Biochemist: The target is FeoA, a protein of the ferrous iron transport system in Butyrivibrio.

Its sequence: MSLCEVEKNGTYRITRLNLEDANGDRLRSLGLKQGTEVKVISRKKQGSLIIESCGKQIALCKNFASAIDVE

The starting nanobody: QVQLQESGGGLVQAGGSLRLSCAASGSISSIDSIGWYRQAPGKQRELVAVIDSDGTDYADSVKGRFTISRDNAKNTVYLQMDSLRPEDTAVYYCNAARYGLEFRNYWGQGTQVTVSS

Here is the predicted structure of the unmutated complex.
């Protein structure tokens, strides 16, 4: 499933980052790669969310969240 | 490149109210979300409230008591805190974030809120 489908306060593990551009490179440099555990600390009805990993918060619009597969 | 200035913290008795302000300046046209986090002694920093174009969200512990709002003319975000409890005692930090490119986060210096029983 993607980060668009997750529940607030849930913890998930990244399985794939489906971005091949500079935004994907930046997210990988921030540690968002296969095997990384993330917690969903905020999720709004329209799909924007905030995740937390290793003490860092990353805010994502729906389009970026949809490109991140998790389990 | 974005500066955030918090104000409005202080000492208040349980059941009281405070309003926190976060004034944003600098390259603010690229900011997608603004919110409040808090950190109590010995605890991890936690999200309190956030506002963006999709709406608002709140931590379960403050829902119904705290209200986040935005004044675009003043580039200021407010946190109205009602029915305060001693458990709300913490340093409150303003945070601003971009959703794309760099995924930047900006933080204020924090403002102390102390709720006495």

Where is the site?

Structural biologist: It spans a hydrophobic patch on FeoA's helices and strands, including Leu27, Leu30, Ile50, Ile58, Leu60 and Phe64, and a polar stretch from Ser42 to Ser48. All structures and binding changes here come from computation, not measurement. Swapped residues are always the nanobody's, and the partners they touch are FeoA's.

Biochemist: The first step is Asp57→Ser + Phe103→Leu. What happens?

Structural biologist: In CDR2, Asp57 forms a salt bridge with Lys8, hydrogen-bonds to Ser42 and the Arg43 backbone, and touches Lys44. In CDR3, Phe103 nestles among Leu27, Leu30, Ile58, Leu60 and Phe64. Predicted binding is greatly reduced, with no reliable pose. Leucine may underfill that patch, though either swap could be responsible.

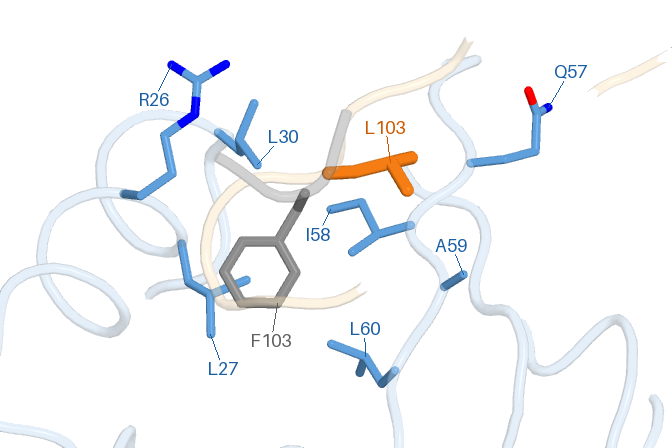
Phe103→Leu overlaid near target Leu27, Leu30 and Leu60, with the old side chain gray, the new orange and the target blue. Each close-up shows one of several predicted models, with close polar atoms joined by dashes; the discussion ignores those that don't recur across predictions.

Biochemist: And Tyr58→Phe + Glu102→Leu?

Structural biologist: Both original residues hydrogen-bond through their backbones, CDR2's Tyr58 to Lys8 and CDR3's Glu102 to Arg26. The variant scores below the parent sequence, meaning the best design so far. Its placement is uncertain, and backbone contacts don't explain the loss.

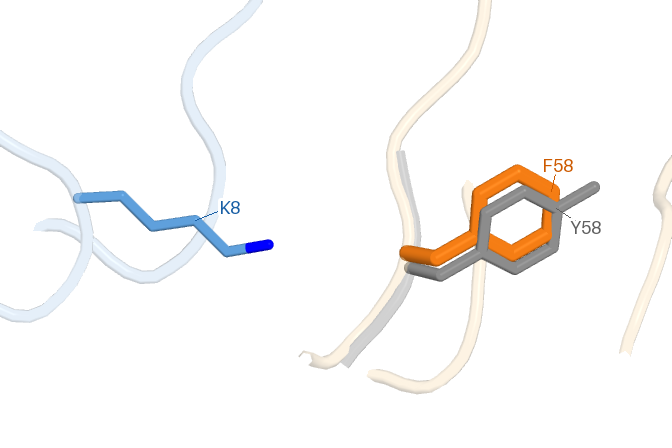
Tyr58→Phe beside target Lys8.

Biochemist: What about Gly100→Asp + Asn105→Asp, in CDR3?

Structural biologist: Gly100 grazes Asn23 and Phe64, while Asn105 hydrogen-bonds to the Gln57 backbone. This step is predicted to weaken binding sharply and yields no dependable structure. Carboxylates may be costly to strip of water beside a hydrophobic surface.

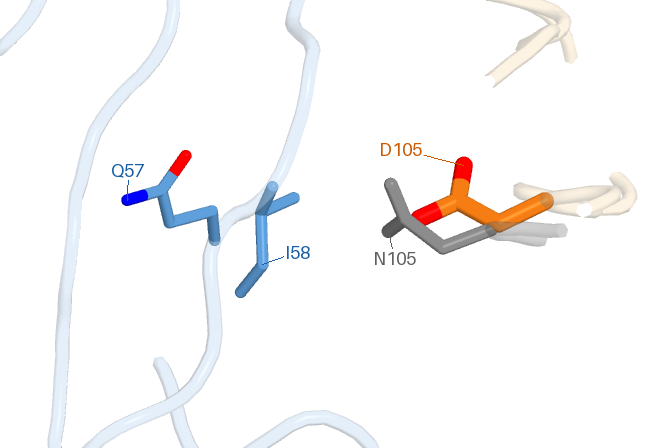
Asn105→Asp beside target Gln57 and Ile58.

Biochemist: How does Asp57→Ile + Asn105→Glu fare?

Structural biologist: Asp57 has its polar links to Lys8, Ser42 and Arg43, and Asn105 its bond to Gln57. The pair comes out far behind in the prediction. New contacts are unclear, but isoleucine's side chain cannot replace those links, which may contribute.

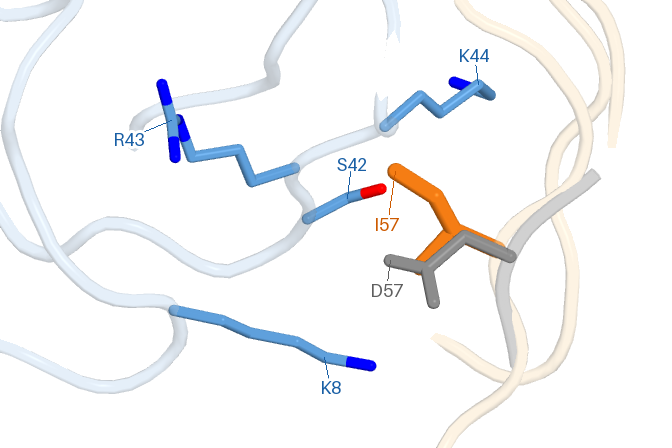
Asp57→Ile overlaid near target Lys8, Ser42, Arg43 and Lys44.

Biochemist: And Gly55→Arg + Asn105→Val?

Structural biologist: Gly55, in CDR2, only brushes Lys44, and Asn105 bonds to Gln57. Predicted binding is improved, so this becomes the parent sequence. Arg55 rests against Gln46, and Val105 against Ile50, Gln57, Ile58 and Ala59. The nanobody also shifts: its Ser33 gains a hydrogen bond to Lys44, its framework Tyr37 moves from Gln57 to Ser42, and its Leu47 leaves Ile41 and Ser42. Valine plausibly suits the nonpolar strand surface, but neither swap is tested alone.

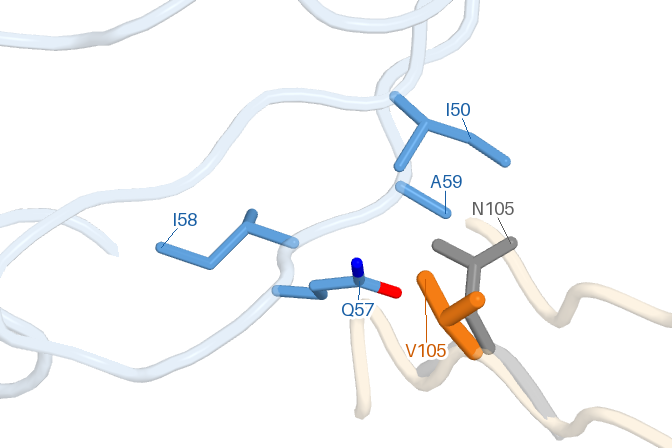
Asn105→Val overlaid near target Ile50, Gln57, Ile58 and Ala59.

Biochemist: From there, what does Glu102→Asp + Phe103→Asp do?

Structural biologist: Glu102 now lacks a steady partner, while Phe103 fills the hydrophobic patch and pairs backbones with Ala59. The swaps are predicted to diminish binding severely. No trustworthy pose emerges, probably because a charge replaces the ring among leucines.

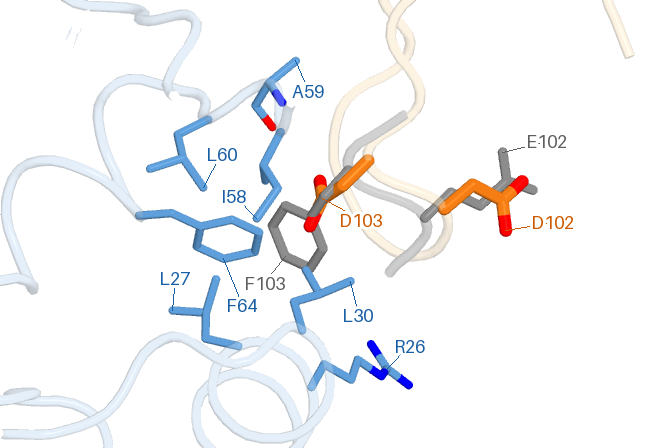
Glu102→Asp + Phe103→Asp near target Arg26, Leu27, Leu60 and Phe64.

Biochemist: What of Leu101→Ser + Val105→Glu?

Structural biologist: CDR3's Leu101 lies against Ala22 and Asn23, its backbone bonding to Asn23 and Arg26. Val105 covers Ile50 and Ile58. This scores far below the parent sequence, without a settled pose. Both swaps plausibly sacrifice nonpolar packing.

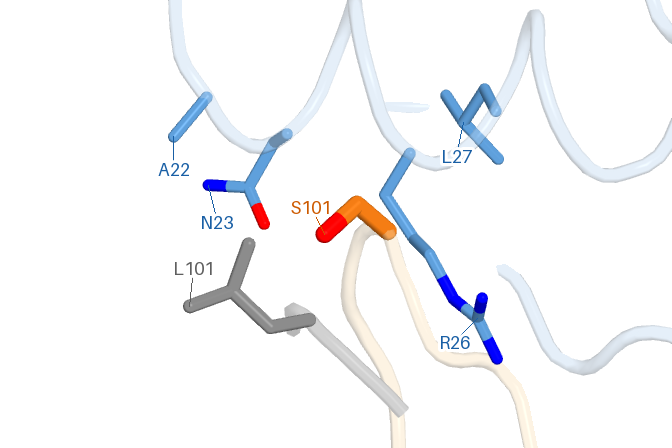
Leu101→Ser overlaid near target Ala22, Asn23 and Arg26.

Biochemist: And Val50→Pro + Asp57→Glu, in CDR2?

Structural biologist: Val50 touches Lys44, and Asp57 now sits against Lys45. Predicted binding is much reduced. Pro50 still touches Lys44 and Glu57 gains a salt bridge to Lys45, but the nanobody's Asp52 loses its backbone bond to Gln46, and its Leu101 leaves Ala22. Proline may distort its strand; a new salt bridge is no guarantee of improvement.

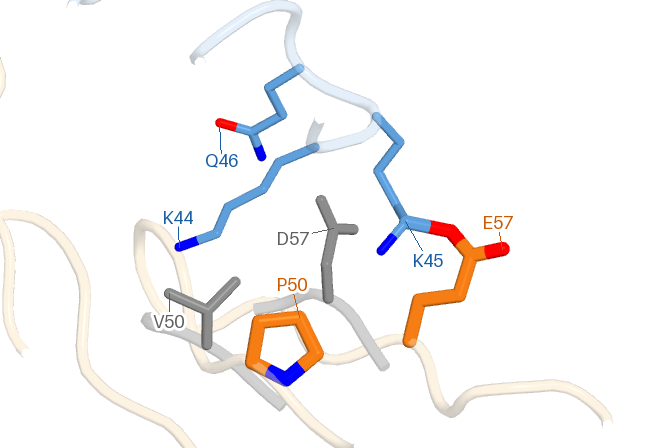
Val50→Pro + Asp57→Glu near target Lys44, Lys45 and Gln46.

Biochemist: What about Val50→Pro + Asp57→Ser?

Structural biologist: The same contacts with Lys44 and Lys45 are at stake. Again the variant comes out far behind in the prediction, this time with no clear placement. Proline is the shared suspect, but both variants also lose Asp57.

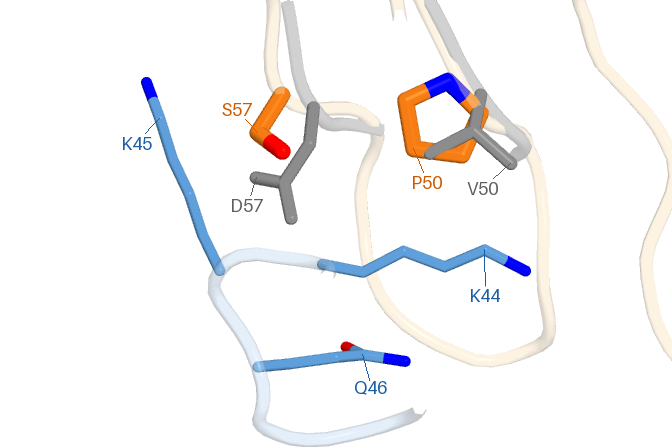
Val50→Pro + Asp57→Ser overlaid near target Lys44, Lys45 and Gln46.

Biochemist: How about Tyr99→Phe + Gly100→Arg?

Structural biologist: CDR3's Tyr99 hydrogen-bonds to Ser48 and lies along Ala59, Leu60 and Cys61, while Gly100 skims Asn23 and Phe64. The pair is predicted to weaken binding greatly, leaving the pose unresolved. Phenylalanine lacks the hydroxyl, and arginine may crowd the loop.

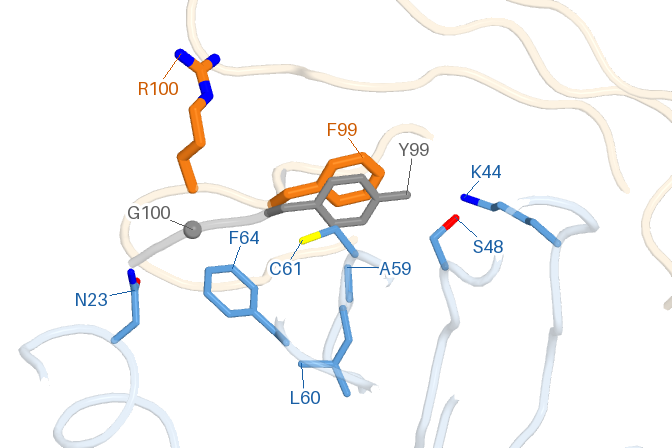
Tyr99→Phe + Gly100→Arg overlaid near target Asn23, Ser48, Cys61 and Phe64.

Biochemist: And Ser33→Asn + Asp57→Glu?

Structural biologist: Ser33, in CDR1, hydrogen-bonds to Lys44, and Asp57 touches Lys45. The result scores far below the parent sequence. Both new residues touch Lys44, Glu57 bonds to the Lys45 and Gln46 backbones, and the nanobody's Tyr37 gains a bond to Lys44. Its Asp52 again loses the Gln46 bond, so the longer glutamate may displace CDR2, though the contacts hardly explain so large a drop.

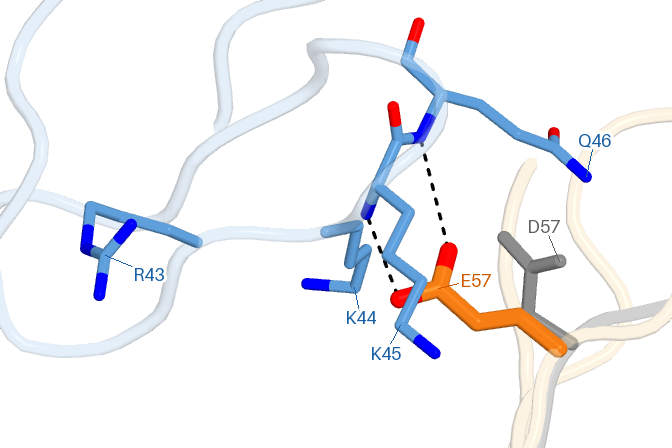
Asp57→Glu beside target Lys44, Lys45 and Gln46.

Biochemist: What does Asp57→Met + Leu101→Arg give?

Structural biologist: Asp57 meets Lys45, and Leu101 meets Ala22, Asn23 and Arg26. Predicted binding is steeply reduced, with no credible pose. Removing an acid near Lys45 and adding a positive charge near Arg26 could both hurt.

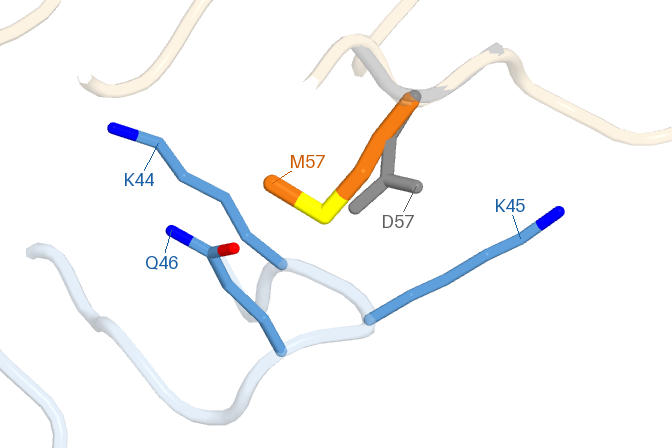
Asp57→Met overlaid near target Lys44, Lys45 and Gln46.

Biochemist: And Arg55→Thr + Leu101→Ile?

Structural biologist: Arg55 leans on Gln46, and Leu101 has those same partners. This step comes out behind in the prediction. Thr55 adds a hydrogen bond to Gln46, but the nanobody's Asp52 loses its own, and Ile101 keeps only a glancing contact with Arg26. Branching close to the backbone may fit poorly at 101.

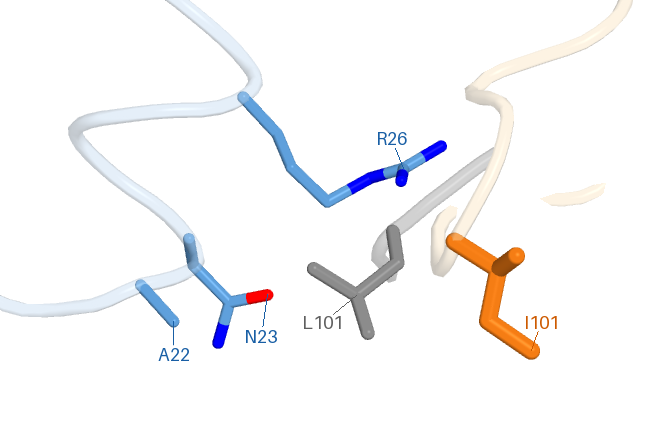
Leu101→Ile beside target Ala22, Asn23 and Arg26.

Biochemist: What about Asn95→Ile + Val105→His?

Structural biologist: CDR3's Asn95 scarcely reaches Ile50, whereas Val105 sits on Ile50 and Gln57 through Ala59. These swaps are predicted to diminish binding heavily. The geometry is uncertain, but histidine may be too bulky or polar for valine's place.

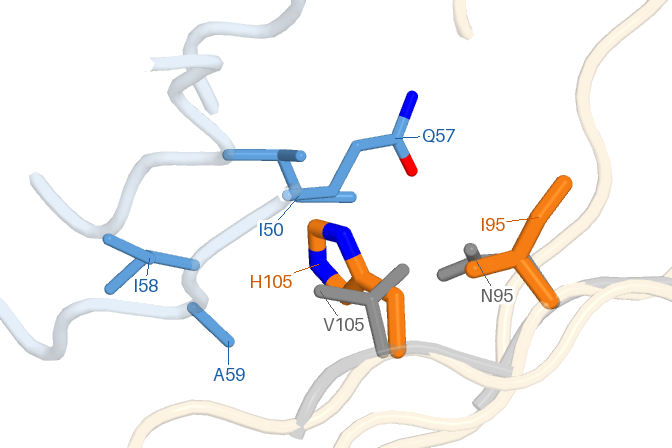
Asn95→Ile + Val105→His overlaid near target Ile50, Gln57, Ile58 and Ala59.

Biochemist: How does Tyr58→Gln + Ala97→Glu fare?

Structural biologist: Tyr58's backbone now bonds to Lys45, and CDR3's Ala97 just grazes Ala59. The pair is predicted to strengthen binding, and both swaps join the parent sequence. Glu97 forms a salt bridge with Lys44 and lies against Ile50 and Ala59. Gln58 hardly contacts Lys45, and the nanobody's Ser33 loses its bond to Lys44. The new charge pair may outweigh those losses, although the swaps' effects can't be separated.

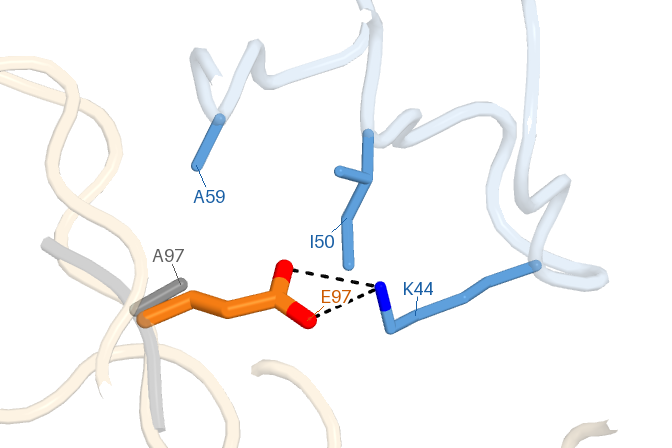
Ala97→Glu beside target Lys44, Ile50 and Ala59.

Biochemist: And Ser33→Arg + Tyr99→Asn?

Structural biologist: Ser33 now only brushes Lys44, while Tyr99 still bonds to Ser48 and covers Ala59 through Cys61. The variant scores far below the new parent sequence and cannot be placed reliably. Arginine may repel Lys44, and asparagine probably cannot match the ring's packing.

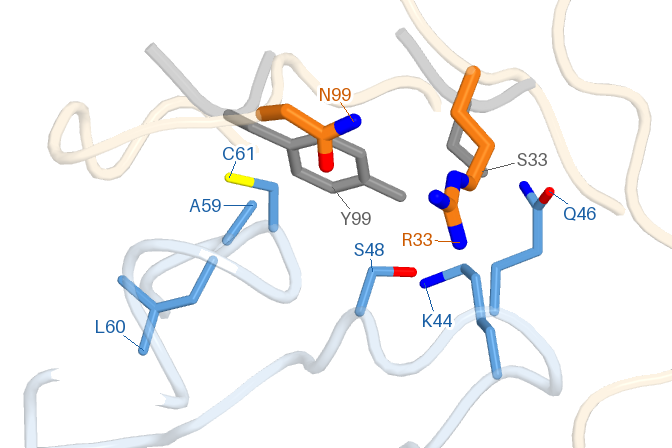
Ser33→Arg + Tyr99→Asn overlaid near target Lys44, Ser48, Ala59 and Cys61.

Biochemist: What about Asp52→Asn + Asp57→Asn?

Structural biologist: In CDR2, Asp52 touches Lys44 and hydrogen-bonds to Gln46 and Ser48, while Asp57 now has a salt bridge to Lys45. Predicted binding is drastically reduced, with no firm pose. The amides keep roughly the same shape, suggesting that negative charge matters at one or both positions.

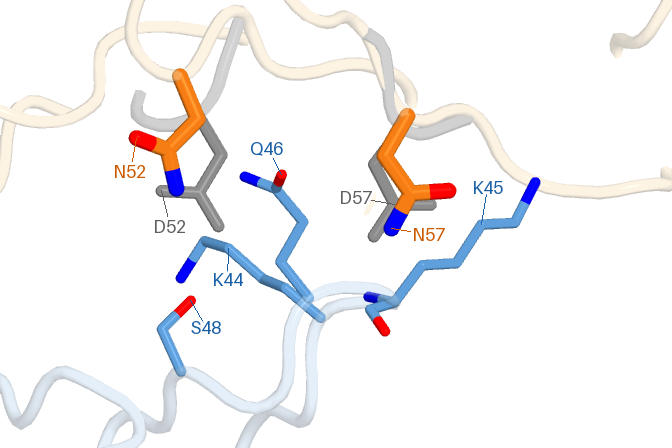
Asp52→Asn + Asp57→Asn overlaid near target Lys44, Lys45, Gln46 and Ser48.

Biochemist: Which design leads overall?

Structural biologist: The one carrying Gly55→Arg + Tyr58→Gln + Ala97→Glu + Asn105→Val. Its predicted binding is far better than the starting nanobody's, and its interface is confidently modelled.

Its sequence: QVQLQESGGGLVQAGGSLRLSCAASGSISSIDSIGWYRQAPGKQRELVAVIDSDRTDQADSVKGRFTISRDNAKNTVYLQMDSLRPEDTAVYYCNAERYGLEFRVYWGQGTQVTVSS

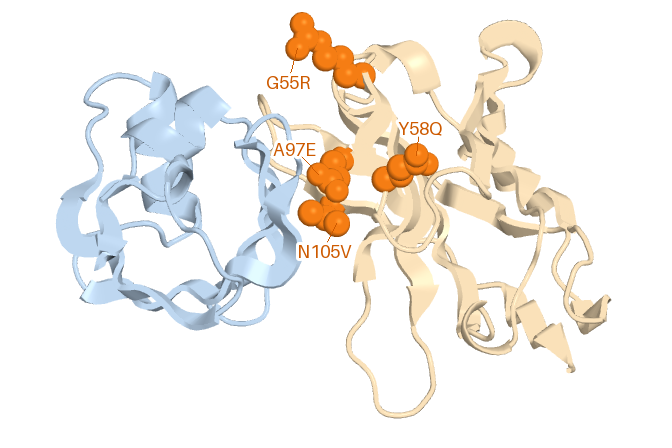
The whole complex, with FeoA pale blue, the nanobody pale orange and side chains that differ from the start as orange spheres.

Biochemist: So what does FeoA want from a binder?

Structural biologist: Because the swaps come in pairs, individual preferences are inferences. In CDR3, the predictions favor an aromatic Phe103 in the hydrophobic patch, a compact nonpolar Val105 over the target's Ile50 and Ile58, Tyr99 with both ring and hydroxyl, and leucine at 101. They also favor acids around the target's Lys44 and Lys45, supplied by the nanobody's Asp52, Asp57 and Glu97.

Placement seems to matter as much as charge, since every variant replacing Asp57 falls behind, even with glutamate. The predictions likewise argue against acids at binder positions 103 and 105, histidine at 105, proline at 50, charged replacements for Gly100, and arginine at 33 or 101, close to the target's own positive charges.